# A nanobody against an Exiguobacterium DUF3805 protein

The surface covered by this nanobody was built from several strands of the target, a DUF3805 domain-containing protein from Exiguobacterium, together with nearby loops and the edge of a helix. It offered aromatic and aliphatic side chains alongside polar and acidic ones. All structures and effects on binding described here came from computation, and none was tested by experiment.

Target sequence: MKEYEIDGWFRLTYPEHYEYSEEEDYVSFYSTEADAQGTLQISIYESEDSQEPKQSAMSELNTFLGEFPIDVKIAPSITTETSNMTTAYASGIEDGMHLDVWSLTDGKRLLFLTYVADQVTNEKMEIESIIDSIEWT

Starting nanobody: EVQLQESGGGLVQAGGSLRLSCAASGSISSYFATGWYRQAPGKQREVVAVIYSSGNTYYVDSVKGRFTISRDNAKNTVYLQMNSLKPEDTAVYYCNVRDRLNPLYGEWGKGTLVTVSS

The two are predicted to dock like this:
């Protein structure tokens, strides 16, 4: 497993056969295998002053889903709530592409994650493992 | 930034065929997806066919068995072969590419009009 970190935001681990690409507004993770199916993208945001974490996480998902013509299959909902991590999740299909979205927040910081793939495969389990490894720094 | 140029549209009788071409200014093999979309008057733009970097394809149900998407990576060109055309296929057809790193956002061509007369 390899490590990735943005100091003051988060760290995660990802498989050896994955690479990442940093852009101005986001970082993308993807398999380098010939049969790679999709891309995990992570964007970072600061929440406005002391917003309730559940409201922030849900609001980001609802705004995103309203922006794109997504056939929503799993409606936005809170899936994890700990002392420092609130996670919202939704899933759908956009133009034949599989889409998962997550919003993770501690009330101050928010990570918005998308996984887009041409079909659902075992790659999603690797993507979920990466997301489960995320810790605030 | 890629430039996309569609060609091959025109007027055709129902039951006829057309082949659309989309020439890209850069390598199409590096994109996550390349596809054809269409917009009929007063309607929203809809997906028609997509070819992914994996080689997998997707078609909207209304064109399955009649339309075929393909690509020629050496020519940076994506094609849509449209057979057994129907009046309801009348629309402006757009080429679209989707970047691997940001696949929800893509670049669009300017469109080519296909008119199918009954």
């Amino acid at each position: 497993m390899k490590e990735y970190e943005i100091d003051g935001w988060f760290r995660l681990t990802y498989p050896e056969h994955y690479e990442y690409s940093e852009e101005e507004d986001y970082v993308s993770f993807y398999s380098t295998e010939a049969d790679a199916q999709g891309t995990l993208q992570i964007s970072i945001y600061e929440s406005e002053d002391s917003q309730e974490p559940k409201q922030s996480a849900m609001s980001e998902l609802n705004t995103f889903l309203g922006e794109f013509p997504i056939d929503v299959k799993i409606a936005p909902s809170i899936t994890t709530e700990t002392s420092n991590m609130t996670t919202a999740y939704a899933s759908g299909i956009e133009d034949g592409m599989h889409l998962d979205v997550w919003s993770l927040t501690d009330g101050k910081r928010l990570l918005f994650l998308t996984y887009v793939a041409d079909q659902v495969t075992n790659e999603k389990m690797e993507i979920e493992s990466i997301i489960d490894s995320i810790e605030w720094t | 930034e890629v430039q996309l140029q569609e060609s091959g549209g025109g007027l055709v009788q129902a039951g006829g065929s057309l082949r659309l071409s989309c020439a890209a200014s850069g390598s199409i093999s590096s994109y996550f997806a390349t596809g054809w979309y269409r917009q009929a008057p007063g309607k929203q733009r809809e997906v028609v066919a997509v070819i992914y970097s994996s080689g997998n394809t997707y078609y909207v149900d209304s064109v399955k068995g009649r339309f075929t998407i393909s690509r020629d990576n050496a020519k940076n060109t994506v094609y849509l072969q449209m057979n057994s055309l129907k009046p309801e296929d009348t629309a402006v057809y757009y080429c679209n590419v989707r970047d691997r790193l940001n696949p929800l956002y893509g670049e669009w061509g300017k469109g080519t009009l296909v008119t199918v007369s009954s």

Residues are numbered sequentially along each chain, without an antibody numbering scheme. At the start, the binder's CDR3 ran from the target's Glu94 and Asp95 across the strands to Phe64 and Phe68. CDR1 and CDR2 lay near the target's Met97 and Asp118, and framework residues also met Asp95. Each variant was made from, and compared with, the best design so far, called the working design.

## Methionine in place of Leu104

With methionine in place of Leu104 in CDR3, the nanobody was predicted to bind better. Leucine had rested against the target's Phe64, Phe68 and Val116. Methionine kept these partners and also reached Leu99, suggesting that a longer, flexible chain filled this hydrophobic site more completely. The variant became the working design.

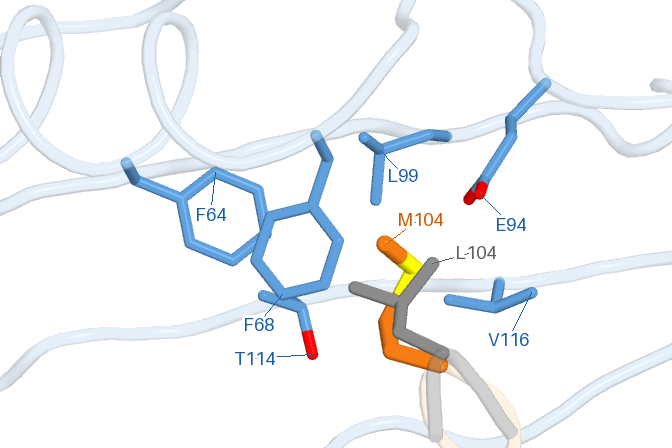
Methionine in place of Leu104 near the target's Phe64, Phe68, Leu99 and Val116, with the old side chain gray, the new one orange and target residues blue. Here and below, any dashes link polar atoms that lie close in one sampled model; the text counts only contacts that most of the models share.

## Tryptophan, asparagine and phenylalanine in place of Tyr52, Arg98 and Asn102

A variant with tryptophan in place of Tyr52, asparagine in place of Arg98 and phenylalanine in place of Asn102 scored far below the working design. Tyr52 had lain against the target's Met97 and Asp118 and hydrogen-bonded to the Gly96 backbone. Arg98 had formed a salt bridge with the target's Asp95, and Asn102 a hydrogen bond with its Gln41. The variant could not be placed reliably on the target, and no single edit could be blamed. None was kept.

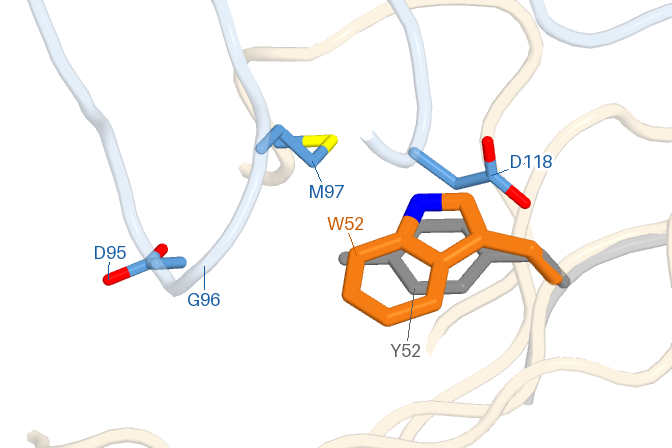
Tryptophan in place of Tyr52, laid onto the earlier design's pose, near the target's Gly96, Met97 and Asp118.

## Phenylalanine in place of Asn56

Phenylalanine in place of Asn56 in CDR2 was predicted to bind far worse and was dropped. Asparagine had donated a hydrogen bond to the target's Asp118. The variant's position on the target was uncertain, but a bulky nonpolar ring may have been hard to accommodate beside a carboxylate that favors water or polar partners.

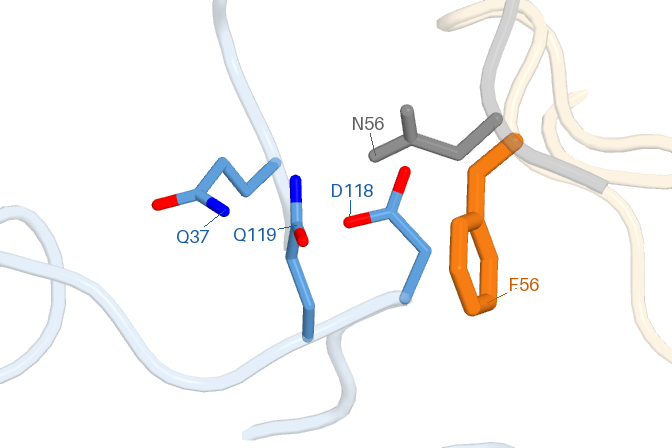
Phenylalanine in place of Asn56 near the target's Gln37, Asp118 and Gln119.

## Isoleucine in place of Met104

The variant with isoleucine in place of Met104 scored below the working design. Isoleucine still met the target's Phe64, Phe68 and Val116, but gave up Leu99 and touched the acidic Glu94. Elsewhere, the binder's residue 101 lost its backbone hydrogen bond to the target's Gln41, while Phe32 and Ala33 gained contacts and those around the target's Asp95 shifted. A shorter chain branched near the backbone probably fitted less well, so methionine stayed.

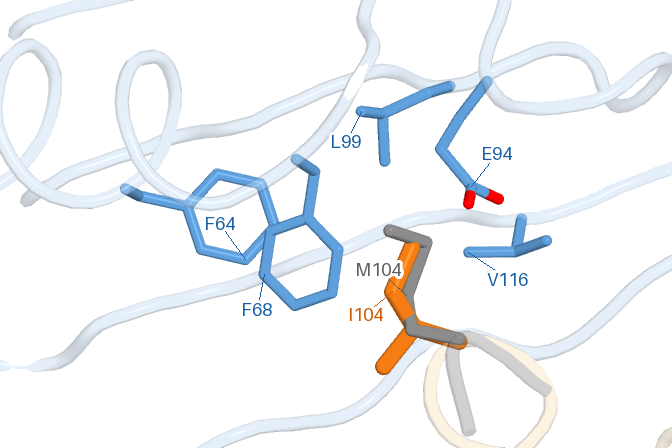
Isoleucine in place of Met104 near the target's Phe64, Phe68, Glu94, Leu99 and Val116.

## Methionine in place of Arg98

Placing methionine in place of Arg98 in CDR3 gave a variant predicted to bind far worse. Arginine had paired with the target's Asp95 while leaning against Met97. Methionine could mimic its long nonpolar stem, but had neither its charge nor its hydrogen-bond donors. No dependable pose emerged, perhaps because the acidic loop needed that polar end, and arginine was retained.

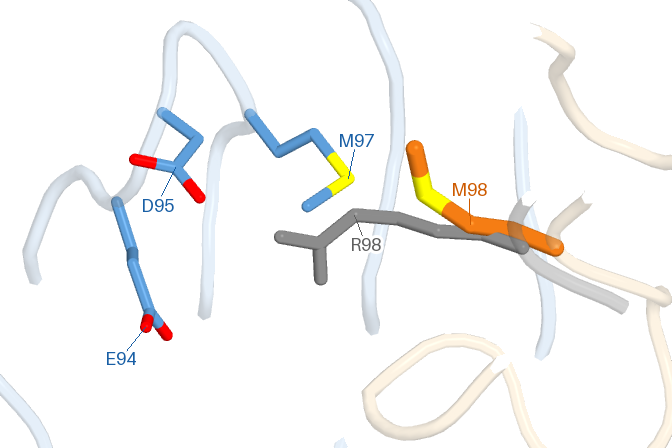
Methionine in place of Arg98 near the target's Glu94, Asp95 and Met97.

## Serine in place of Tyr105

Serine in place of Tyr105 in CDR3 scored far below the working design and was set aside. The tyrosine had lain against the target's Phe68. The modeled complex became too uncertain to read, but a small polar side chain would plausibly have left that hydrophobic ring uncovered.

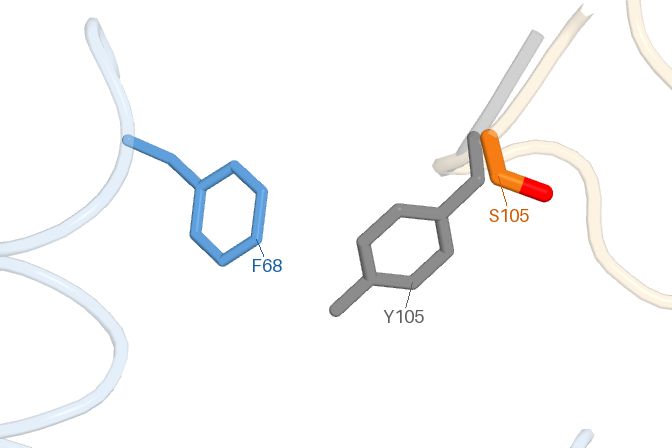
Serine in place of Tyr105 near the target's Phe68.

## Isoleucine in place of Tyr52

With isoleucine in place of Tyr52, the nanobody was predicted to bind far worse. The edit removed the flat CDR2 ring that had covered the target's Met97 and Asp118, and no convincing arrangement of the complex was found. Isoleucine's branched bulk may have been the wrong shape for this spot despite its hydrophobicity. Tyrosine stayed.

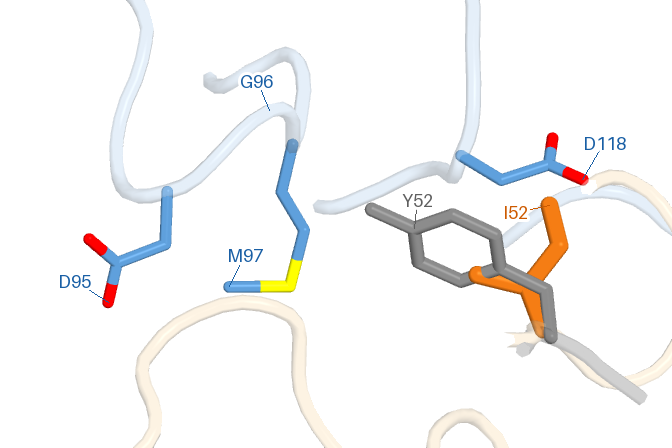
Isoleucine in place of Tyr52, laid onto the earlier design's pose, near the target's Gly96, Met97 and Asp118.

## Valine in place of Asn102

Valine in place of Asn102 in CDR3 scored below the working design. Both side chains touched the target's Tyr26, but only asparagine hydrogen-bonded to Gln41. Because the two are similar in size, the missing amide was the likely cause, and asparagine was kept.

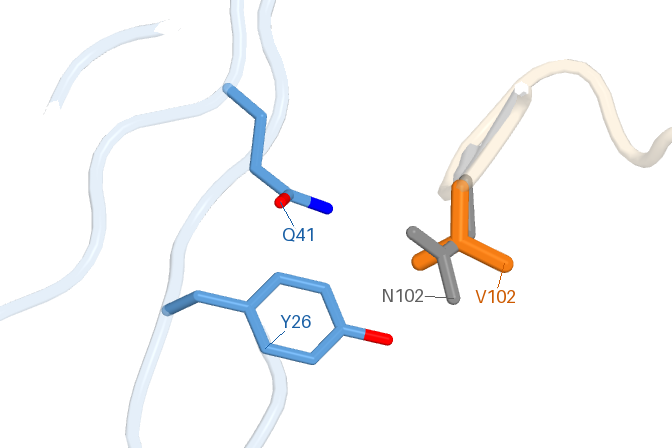
Valine in place of Asn102 near the target's Tyr26 and Gln41.

## Serine in place of Arg98

The variant carrying serine in place of Arg98 was predicted to bind far worse and was discarded. Serine is polar, but too short to reproduce arginine's contacts with the target's Asp95 and Met97. As with methionine, the pose was unresolved. Neither length nor polarity alone seemed able to replace a long, positively charged side chain.

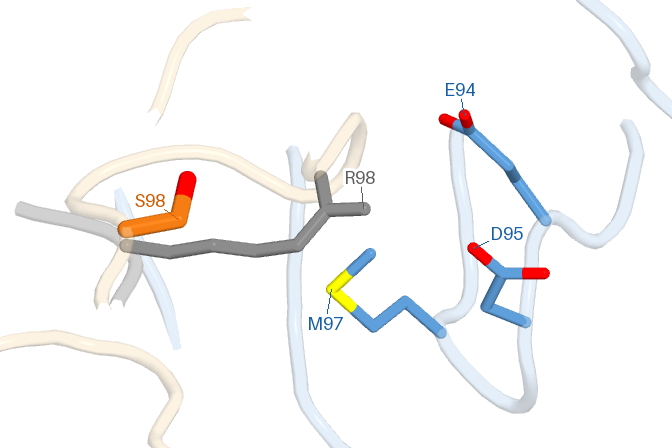
Serine in place of Arg98, laid onto the earlier design's pose, near the target's Glu94, Asp95 and Met97.

## Leucine, aspartate and leucine in place of Tyr52, Asn56 and Tyr105

Together, leucine in place of Tyr52, aspartate in place of Asn56 and leucine in place of Tyr105 scored far below the working design. The edits removed the rings that had met the target's Met97 and Phe68, and exchanged a hydrogen-bond donor to its Asp118 for a like charge. Repulsion or poorer fit could have contributed, but without a trustworthy pose or separate variants the causes could not be told apart. All three edits were dropped.

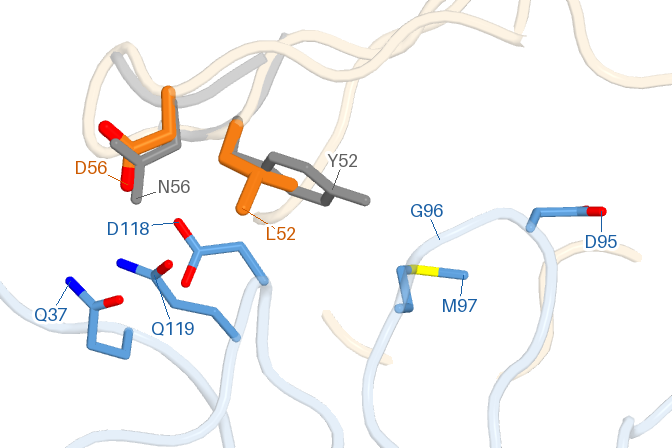
Leucine in place of Tyr52 and aspartate in place of Asn56, laid onto the earlier design's pose, near the target's Gly96, Met97, Asp118 and Gln119.

## Valine in place of Leu101

With valine in place of Leu101 in CDR3, the nanobody was predicted to bind better. Leucine had touched the target's Ser21 and Tyr30. Valine gave up Tyr30 but kept Ser21 and the backbone hydrogen bonds to Ser28 and Gln41. The contacts did not explain the gain, although valine's preference for an extended backbone may have suited a segment lying against strands. This variant became the working design.

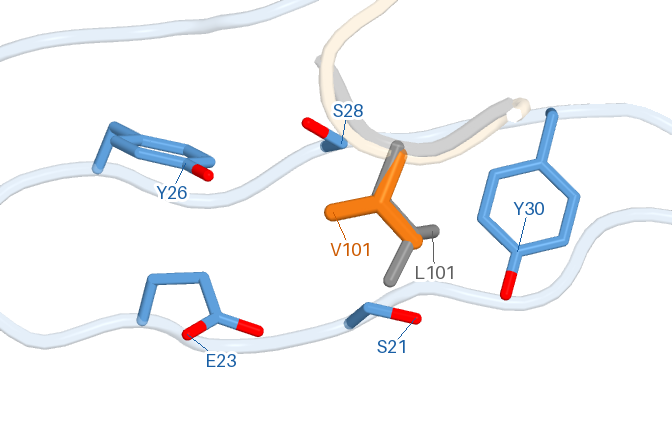
Valine in place of Leu101 near the target's Ser21, Tyr26, Ser28 and Tyr30.

## Phenylalanine, serine and proline in place of Tyr52, Asn56 and Gly106

A variant with phenylalanine in place of Tyr52, serine in place of Asn56 and proline in place of Gly106 scored far above the working design. Phenylalanine preserved the ring contacts with the target's Met97 and Asp118. Serine only grazed Asp118 and Gln119, so asparagine's hydrogen bond was dispensable in this combination. Neither glycine nor proline made lasting contact with the target, though proline may have stiffened the end of CDR3.

The contacts offered no clear explanation, and no edit could be credited alone. All three were carried into the working design.

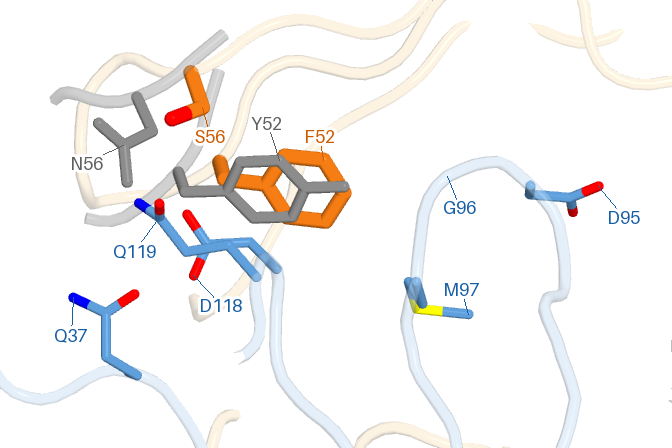
Phenylalanine in place of Tyr52 and serine in place of Asn56 near the target's Met97, Asp118 and Gln119.

## Isoleucine in place of Tyr105

Isoleucine in place of Tyr105 scored about level with the working design. It kept the contact with the target's Phe68, although the salt bridge between the binder's Arg98 and the target's Asp95 disappeared. Set beside the serine result, this suggested that position 105 needed hydrophobic bulk more than an aromatic ring. It also cautioned against attributing all of Arg98's value to one salt bridge. Tyrosine remained.

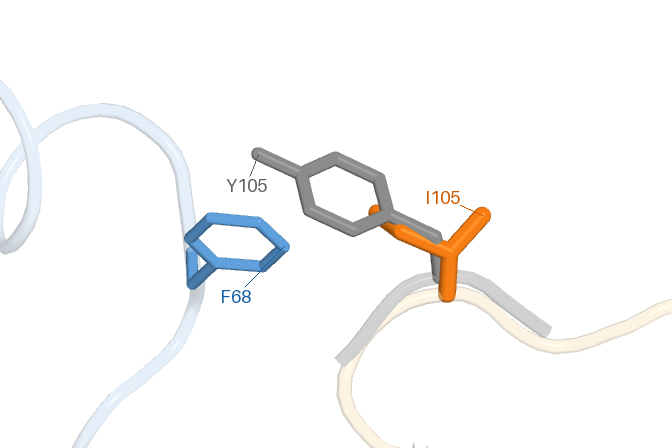
Isoleucine in place of Tyr105 near the target's Phe68.

## Tyrosine in place of Asn102

The variant with tyrosine in place of Asn102 was predicted to bind worse. Tyrosine stayed against the target's Tyr26 and gained contact and a hydrogen bond with Glu23, but lost the bond to Gln41. The binder's Val101 also lost its backbone bond to Gln41, and Met104 drew away from the target's Phe64 and Leu99. The larger residue seemed to unseat the loop at a cost its new contacts did not repay, so asparagine stayed.

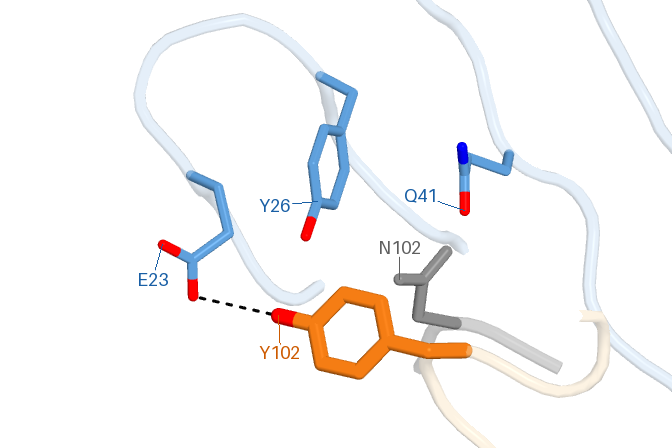
Tyrosine in place of Asn102 near the target's Glu23, Tyr26 and Gln41.

## Glycine in place of Phe52

Glycine in place of Phe52 scored below the working design and was not kept. It lost the target's Met97 and only brushed Asp118. The binder's Phe32 gained contact with the target's Gly38 and Ser54 gained a backbone hydrogen bond to Asp118, but Met104 lost Leu99. These adjustments apparently did not make up for the ring. The penalty was milder than isoleucine's, perhaps because a gap was easier to tolerate than a misfit, though the two edits were made in different designs.

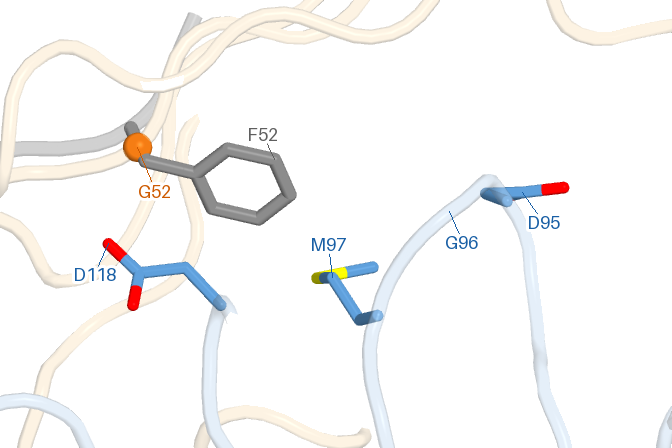
Glycine in place of Phe52 near the target's Gly96, Met97 and Asp118.

## The final design and what the target favored

The best design carried Phe52, Ser56, Val101, Met104 and Pro106. It was predicted to bind far better than the starting nanobody, and its interface was modeled with confidence.

Final nanobody: EVQLQESGGGLVQAGGSLRLSCAASGSISSYFATGWYRQAPGKQREVVAVIFSSGSTYYVDSVKGRFTISRDNAKNTVYLQMNSLKPEDTAVYYCNVRDRVNPMYPEWGKGTLVTVSS

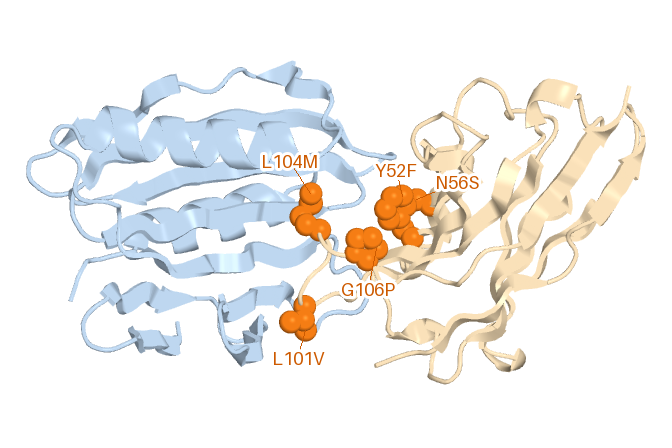
The whole final complex, with the target pale blue, the binder pale orange and side chains that differ from the start shown as orange spheres.

In CDR3, the predictions favored arginine at 98, facing the target's Asp95 and Met97, and compact valine at 101, with its backbone bonded to Ser28 and Gln41. They favored asparagine at 102 as a partner for Gln41, flexible methionine at 104 among Phe64, Phe68, Leu99 and Val116, and a sizable hydrophobic side chain at 105 against Phe68.

In CDR2, they favored an aromatic ring at 52 over the target's Met97 and Asp118. Phenylalanine there, a small serine at 56 and proline at 106 were supported only as a set. The binder's Phe32, Tyr37, Val47, Ser54, Tyr58, Arg100 and Pro103 completed the interface but were never varied.

The predictions argued against uncharged replacements for Arg98, isoleucine or glycine at 52, a bulky ring at 56, isoleucine at 104, a small polar residue at 105, and side chains at 102 that gave up the hydrogen bond to the target's Gln41.